Engineer: The target is acylphosphatase from Corallincola: MREARLCLVEGCVQGVGFRYYTQQEALKRGLSGYAKNLVDGRVELLIEGELSAISAMLVWLETGPRTATVESLKIDQVPCANVSEFRTL

The starting nanobody, numbered sequentially along its chain, is: EVQVVESGGGLVQPGGSLRLSCAASGFSLSGSSFSLGWYRQAPGNQHERVAIIVSNGNTFYPDSVKGRFTISRDNAKNTGYLQMNSLKSEDTAVYYCAARDLLYSGDYYWGQGTQVTVSS

This is the structural model for those sequences.
């Protein structure tokens, strides 16, 4: 069953490769969505796919890549957008 | 019912050590989409996350405690720990353990808090 989560990530997460590593991790798990830099310094993520893959992705996101500092991860359930790729924006 | 209960706080001299415990029930520390974290709050401040361990074993520490604090868990006892070494007066705070349901609610389940006081 396909589900989606919208996440807001705070910390040192822009200009440190966060969107790239997040995209790579999402693609490895067969997830679609996007990672978008916001003007206030946060990163907005949509992750969409199978529930088990979403679970593993959220576990990874709680700490994030070594190049970033994830201080806060806000997670909301949202309707699927039915996107087919994982884009950096 | 997801619950966590802290213990191990107390008064310690600067440079001393304490080990805090977080007994978890209603979920498994190693086999779930839960994370376990330690947070602290001094009067007049907001909560600061000082350690987190996720179900795959990865950990994170802010620079203020890195190298001095170590989070760990004992999966057989479903209990997490915070080893605090080289304590400083600025570490004085109420320390909270929190479990977080990453997959469904995103909510935190907080313990009652345990006081740590670093004073000569």
């Amino acid at each position: 069953m396909r589900e989606a989560r919208l996440c807001l990530v705070e910390g040192c997460v822009q200009g440190v490769g966060f969107r790239y590593y997040t995209q790579q991790e999402a693609l490895k798990r067969g997830l679609s969505g996007y990672a978008k830099n916001l003007v206030d310094g946060r990163v907005e993520l949509l992750i969409e796919g199978e529930l088990s893959a979403i679970s593993a992705m959220l576990v990874w996101l709680e700490t994030g890549p070594r190049t970033a500092t994830v201080e806060s991860l806000k997670i909301d359930q949202v309707p699927c957008a039915n996107v087919s790729e994982f884009r950096t924006l | 019912e997801v619950q966590v209960v802290e213990s191990g706080g107390g008064l310690v001299q600067p440079g001393g050590s304490l080990r805090l415990s977080c007994a978890a029930s209603g979920f498994s520390l190693s086999g779930s989409s839960f994370s376990l974290g330690w947070y602290r709050q001094a009067p007049g401040n907001q909560h600061e996350r000082v350690a987190i361990i996720v179900s795959n074993g990865n950990t994170f520490y802010p620079d203020s405690v890195k190298g001095r604090f170590t989070i760990s868990r004992d999966n057989a006892k479903n209990t997490g720990y915070l080893q605090m070494n080289s304590l400083k007066s600025e570490d004085t705070a109420v320390y909270y353990c929190a479990a977080r349901d990453l997959l469904y609610s995103g909510d935190y389940y907080w313990g009652q808090g345990t006081q740590v006081t670093v004073s000569s």

Analyst: All structures and binding effects here are model predictions, so experiments might show something different.

Engineer: In the binder, N58 grazes target T63, while L102 in CDR3 packs against target L58, V59, E62 and I75. Does N58Y/L102F retain, exceed or fall short of the starting design's predicted binding?

Analyst: It falls far short, with no reliable pose, so the start remains the running best. Either new ring might crowd the interface, but their effects cannot be separated.

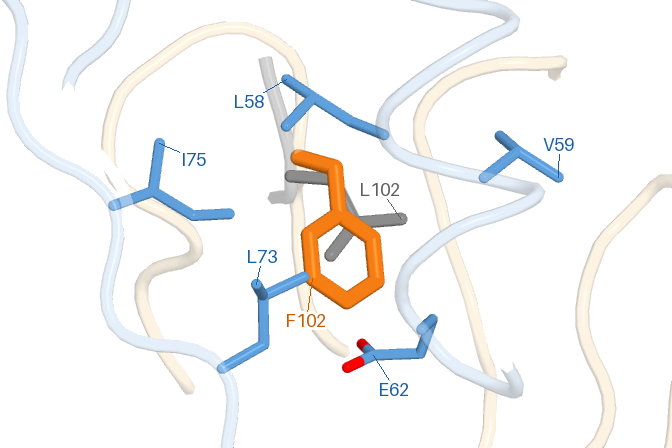
L102F is overlaid on the earlier pose, with the old side chain gray, the new one orange, and target L58, V59, E62 and I75 blue. Dashes in these pictures mark polar contacts in a single prediction; the text goes by what most predictions agree on, which may be fewer bonds.

Engineer: Binder S55 in CDR2 only brushes target V59. Which way does S55F move predicted binding?

Analyst: Neither way appreciably, so it is not kept. The ring rests on target L51 and S55, and the pose shifts. Binder Y39 gains a hydrogen bond to target E62 as binder S35 loses one, and binder V54 leaves target V59. The gains and losses may cancel.

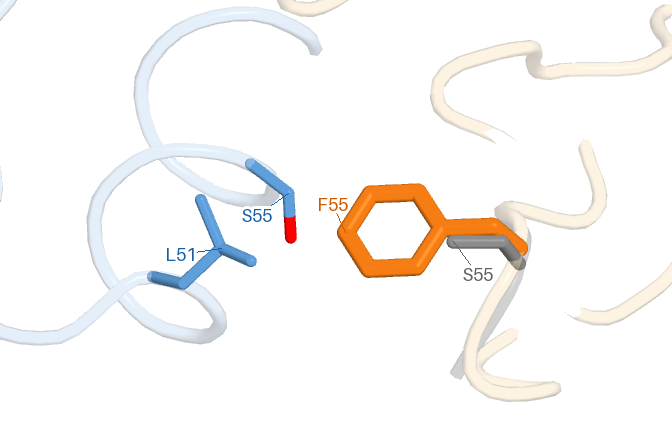
S55F is shown near target L51 and S55, with the old binder overlaid on the new pose.

Engineer: Binder S35 in CDR1 hydrogen-bonds to target E62, F60 in CDR2 lies against target T69, and L102 spans target helix and strand residues. Would switching to S35D/F60N/L102W improve our hit?

Analyst: No, it is a large predicted setback, without a dependable pose. Aspartate could repel target E62, asparagine offers less packing surface, and tryptophan may be too bulky.

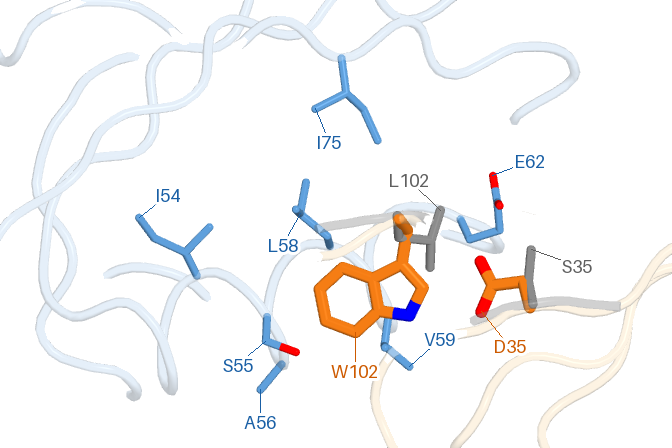
L102W and S35D are overlaid on the earlier pose near target L58, V59, E62 and I75.

Engineer: In CDR3, R100 forms a salt bridge with target E62 and a hydrogen bond to the target L73 backbone. Binder Y104 touches target L51 and bonds through its own backbone to target Q77. How does R100T/Y104F compare with the running best?

Analyst: Its predicted binding falls far short, and its placement is uncertain. Threonine cannot make the salt bridge and phenylalanine lacks tyrosine's hydroxyl, but neither loss is established as the cause.

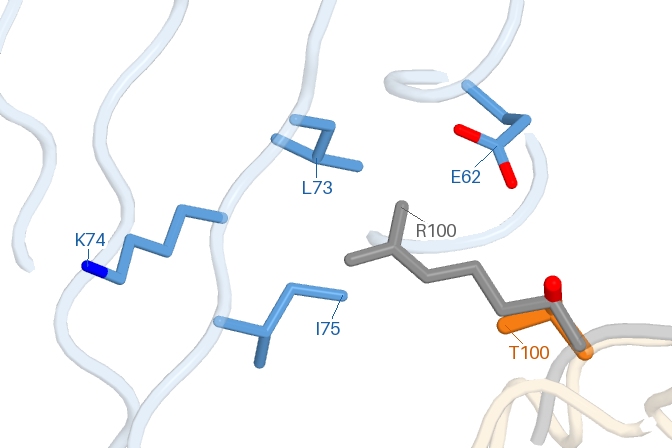
R100T is overlaid on the earlier pose near target E62, L73 and I75.

Engineer: R100Y/L102G replaces that same arginine and the leucine resting on target L58, V59, E62 and I75. In which direction does binding go?

Analyst: Sharply downward in the prediction, with no trustworthy pose. Glycine removes the leucine's whole hydrophobic side chain and may loosen the loop, though the tyrosine could also contribute.

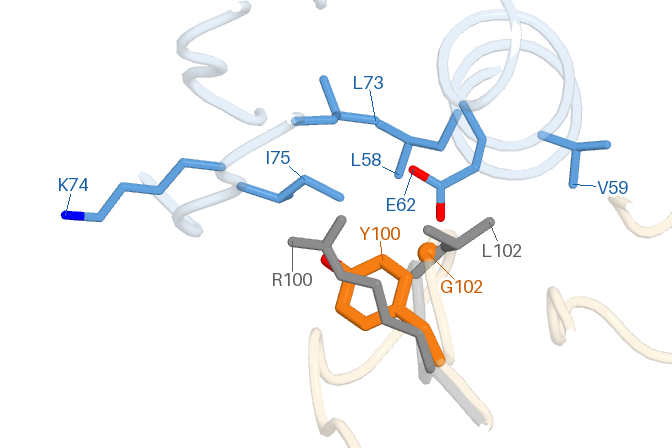
R100Y/L102G is overlaid on the earlier pose near target L58, V59, E62 and L73.

Engineer: Binder I52 in CDR2 packs against target E62. Would I52V give us a better hit?

Analyst: Yes, a predicted improvement, and it becomes the running best. Valine still touches target E62, while framework R49 gains a hydrogen bond to that residue's backbone and binder V54 reaches target T63. Trimming one carbon may let the binder settle more snugly against the helix.

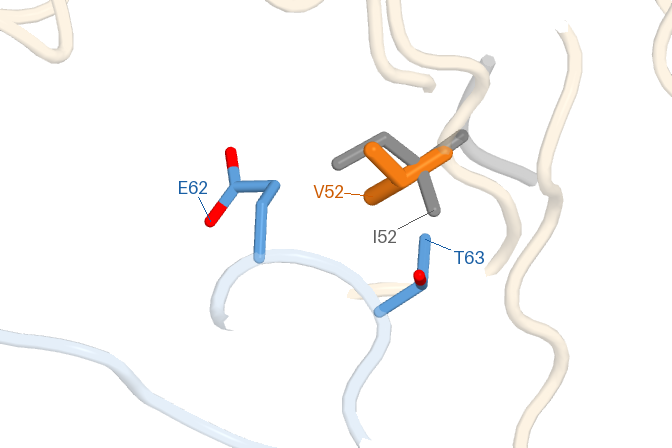
I52V is shown beside target E62 and T63.

Engineer: Binder S35 bonds to and packs against target E62, and T59 in CDR2 skims target T63. Does S35W/T59S match, beat or trail the running best?

Analyst: It trails far behind in predicted binding, and no clear pose emerges. Tryptophan probably struggles to fit where a small serine meets the glutamate, although T59S is not ruled out.

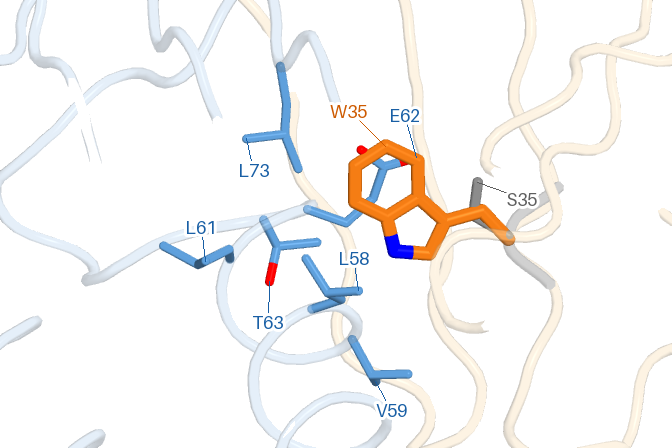
S35W is overlaid on the earlier pose near target L58, V59, E62 and T63.

Engineer: Binder R100 still engages target E62 and L73, and the backbone of binder Y104 bonds to target Q77. Which way does R100N/Y104E take binding?

Analyst: Upward, by prediction, and both mutations are carried forward. N100 makes only glancing contact and E104 has no steady partner. Elsewhere, binder Y39 and R49 gain hydrogen bonds with target E71, while a few contacts disappear, including binder V52 against target E62. A better fit along the target strand may outweigh the lost salt bridge, but neither mutation can take the credit alone.

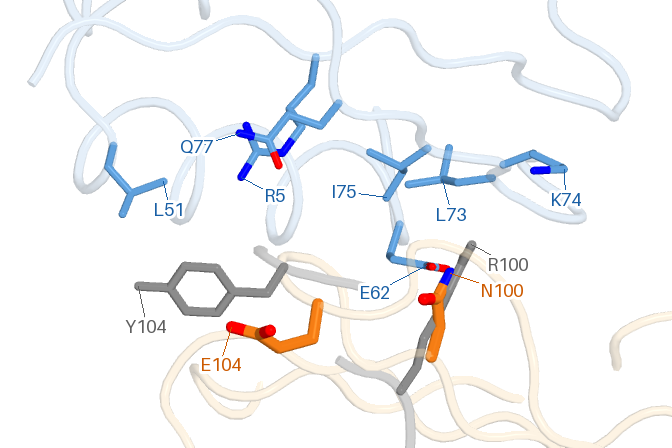
R100N/Y104E is shown with target L51, E62, L73 and Q77.

Engineer: Binder V52 and N100 now hardly touch the target, whereas Y108 in CDR3 packs against target S72 and L73 and hydrogen-bonds to target E62 and the L73 backbone. Would V52I/N100R/Y108K be an improvement?

Analyst: No, a major predicted setback. I52 and R100 recover their earlier contacts, but K108 finds no lasting partner. Binder R49 loses its salt bridge and hydrogen bond to target E62, and binder Y39 releases target E71. Since the other two mutations restore previously workable residues, losing the tyrosine is a plausible cause, though it is not isolated.

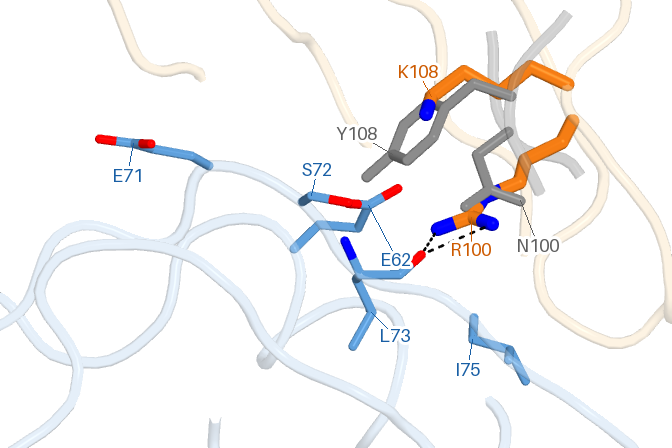
N100R and Y108K are shown with target E62, E71, S72 and L73.

Engineer: Binder S32 in CDR1 brushes target S55 and V59, while binder S35 and Y108 both bond to target E62. Does S32Y/S35H/Y108I retain, exceed or fall short of the running best's binding?

Analyst: It is predicted to fall far short, with no settled placement. Isoleucine's side chain cannot hydrogen-bond as tyrosine's does, and the larger CDR1 residues may crowd the helix.

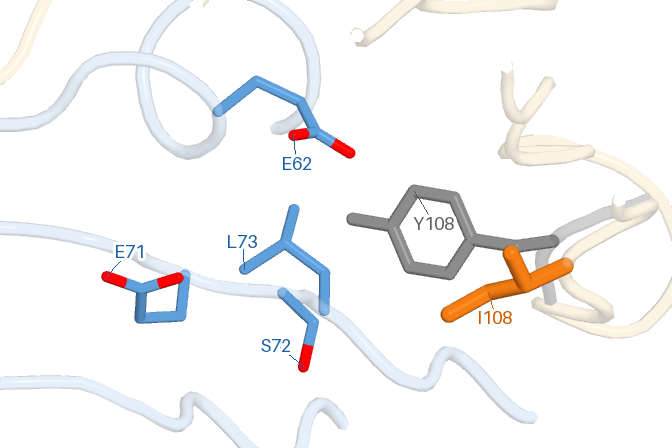
Y108I is overlaid on the earlier pose near target E62, S72 and L73.

Engineer: In CDR2, V54 rests on target V59 and E62, N56 on target V59, and F60 on target T63 and T69. Where does V54K/N56M/F60T send predicted binding?

Analyst: Steeply downward, and the pose is unresolved. Lysine may bury a charge against the helix, while threonine gives up a broad aromatic surface. The methionine's part is unclear.

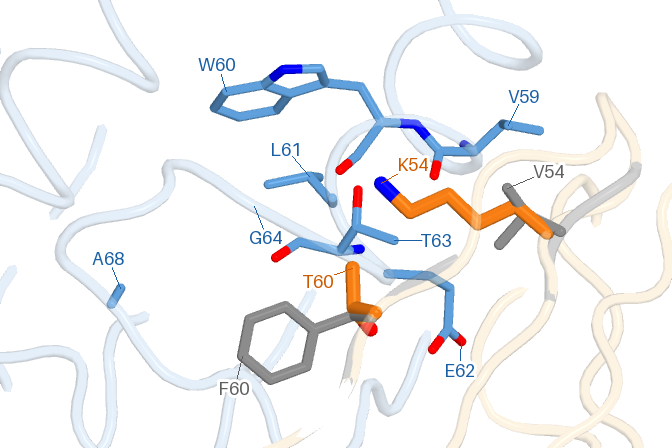
V54K and F60T are overlaid on the earlier pose near target V59, E62 and T63.

Engineer: In CDR3, N100 grazes target E62, L73 and I75. Binder S105 brushes target I75, and binder G106 shares a backbone-to-backbone hydrogen bond with it. Would adopting N100R/S105R/G106P improve our hit?

Analyst: Yes, predicted binding improves, and this becomes the running best. R100 regains its salt bridge to target E62 and its bond to the target L73 backbone. P106 packs against target I75, R105 has no stable contact, and binder Y39 and R49 let go of target E71. Proline lacks a backbone NH to donate, but it may stiffen the loop while adding nonpolar contact. The gain belongs to the three mutations together.

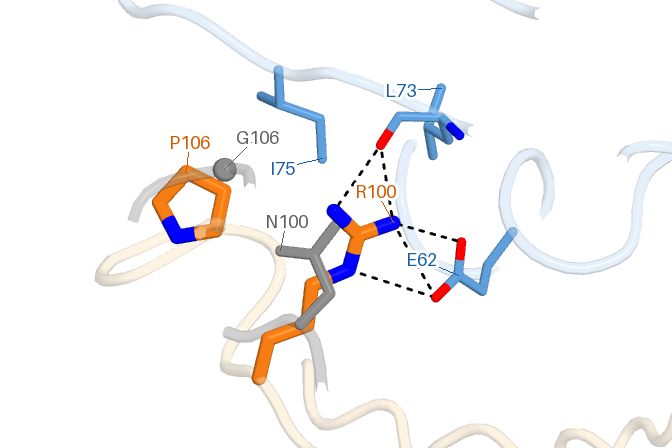
N100R and G106P are shown with target E62, L73 and I75.

Engineer: Binder S33 in CDR1 skims target S55 and V59, and binder L102 still sits against target L58, V59, E62 and I75. Does S33Q/L102F match, beat or trail the running best?

Analyst: It trails by a wide margin in the prediction. Q33 packs against target S55 and A56 and bonds to the latter's backbone. F102 keeps the leucine's partners and adds target S55, while binder F60 loses target T63. These mostly added contacts do not explain the drop.

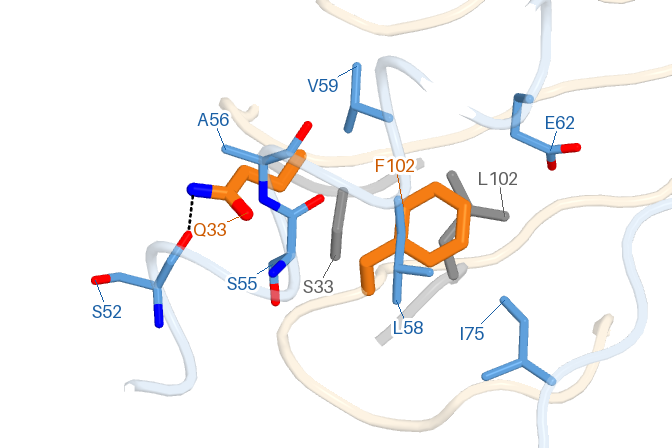
L102F and S33Q are shown with target S55, A56, L58, V59 and I75.

Engineer: Binder F34 in CDR1 has no consistent contact with the target. Which way does F34L move binding?

Analyst: There is essentially no predicted change, and the running best stays. Leucine makes no steady contact either, so it may simply fill a similar hydrophobic role within the nanobody.

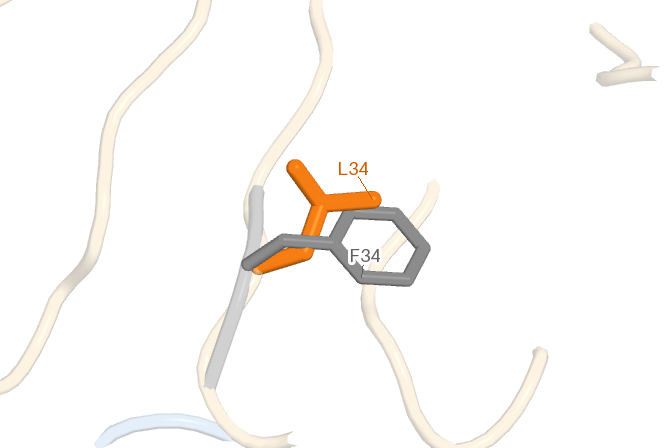
F34L is shown with no target residue close enough to draw.

Engineer: Binder S32 brushes target S55 and V59, binder P106 rests on target I75, and binder Y108 now only grazes target E62. Would S32Y/P106V/Y108K make a better hit?

Analyst: No, it is a large computed setback. Y32 remains peripheral, V106 still touches target I75, K108 has no steady partner, and binder F60 loses target T63. Such modest contact changes explain little, so altered loop shape or stiffness may be involved.

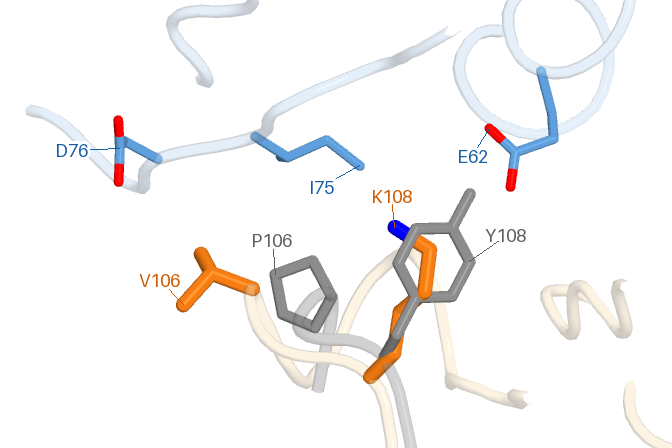
P106V and Y108K are shown with target E62, I75 and D76.

Engineer: Binder V54 packs against target V59 and E62, binder S55 skims target V59, and L103 in CDR3 lies on target L51 and S55. How does V54A/S55Y/L103F measure up to the running best?

Analyst: Its predicted binding falls far short, without a credible pose. Alanine may leave a gap over the helix, and either new ring could disturb the fit.

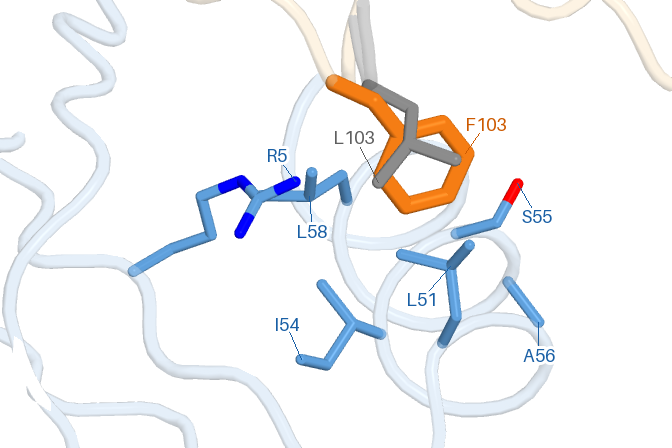
L103F is overlaid on the earlier pose near target L51, I54 and S55.

Engineer: With binder L103 on target L51 and S55, and binder P106 on target I75, in which direction does L103Y/P106W shift binding?

Analyst: Strongly downward, as modelled. Both rings keep the old partners, with Y103 adding target S52 and W106 adding target R5 and Q77. Binder L102 gains a backbone hydrogen bond to target S55 but loses target I75, suggesting that the extra bulk displaces the loop.

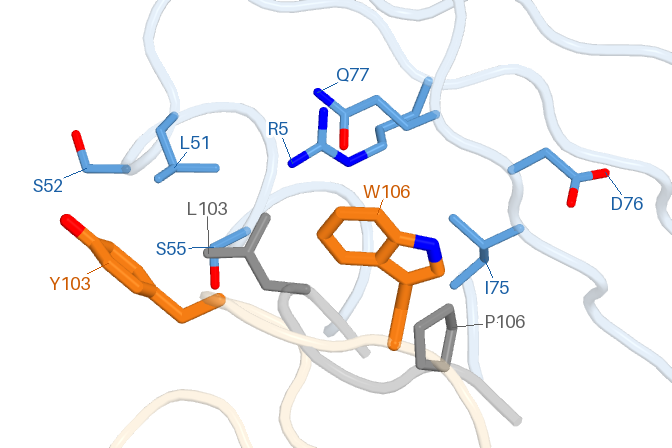
L103Y/P106W is shown with target R5, L51, S52, S55, I75 and Q77.

Engineer: V54Y/L103R replaces the valine on target V59 and E62 and the leucine on target L51 and S55. Would it improve our hit?

Analyst: No, the prediction is a severe setback, and the binder cannot be placed with confidence. Tyrosine may be too large for the valine's spot, and arginine brings charge to a partly nonpolar patch.

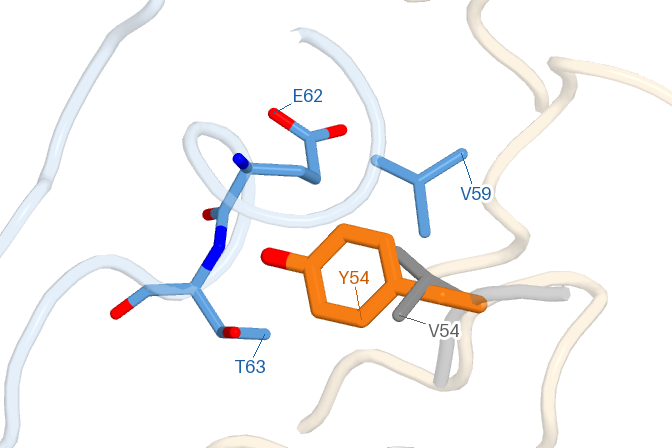
V54Y is overlaid on the earlier pose near target V59, E62 and T63.

Engineer: Which design comes out best overall?

Analyst: The one carrying I52V/Y104E/S105R/G106P, with position 100 back at its original arginine. It is predicted to bind far better than the start, with a confidently modelled interface. Its sequence is: EVQVVESGGGLVQPGGSLRLSCAASGFSLSGSSFSLGWYRQAPGNQHERVAVIVSNGNTFYPDSVKGRFTISRDNAKNTGYLQMNSLKSEDTAVYYCAARDLLERPDYYWGQGTQVTVSS

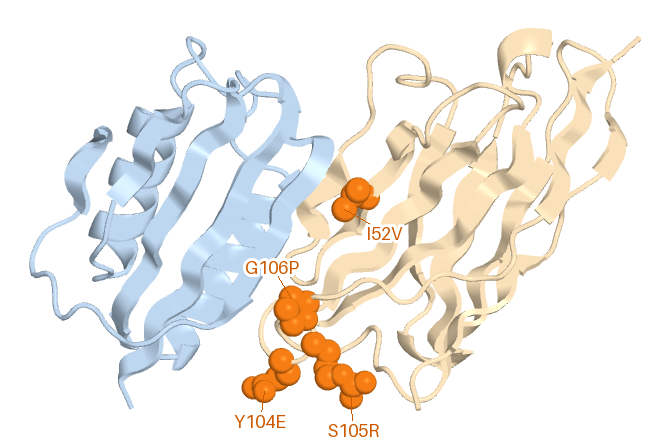
The whole final complex is shown with the target pale blue, the binder pale orange, and side chains that differ from the start as orange spheres.

Engineer: What does this target want from a binder?

Analyst: The predictions favor polar partners around target E62: a small hydrogen-bond donor at binder S35 and positive side chains at R49 and R100. Those arginines also bond to the target backbone, at V70 and L73 respectively. R100 is not indispensable, since one improved variant has asparagine there.

Around that center, they favor compact, mostly nonpolar packing. Binder V54 and N56 cover target V59, binder L102 spans target L58, V59, E62 and I75, and binder L103 covers target L51 and S55. The ring of binder F60 lies on target T63 and T69. Valine is preferred to isoleucine at binder position 52, and P106 suits target I75, at least alongside R100 and R105.

The predictions argue against bulk or negative charge at binder position 35, aromatic rings at 102 or 103, and replacing V54, F60 or Y108, although each warning comes from variants with several mutations. Larger side chains that touch more of this target do not necessarily improve predicted binding.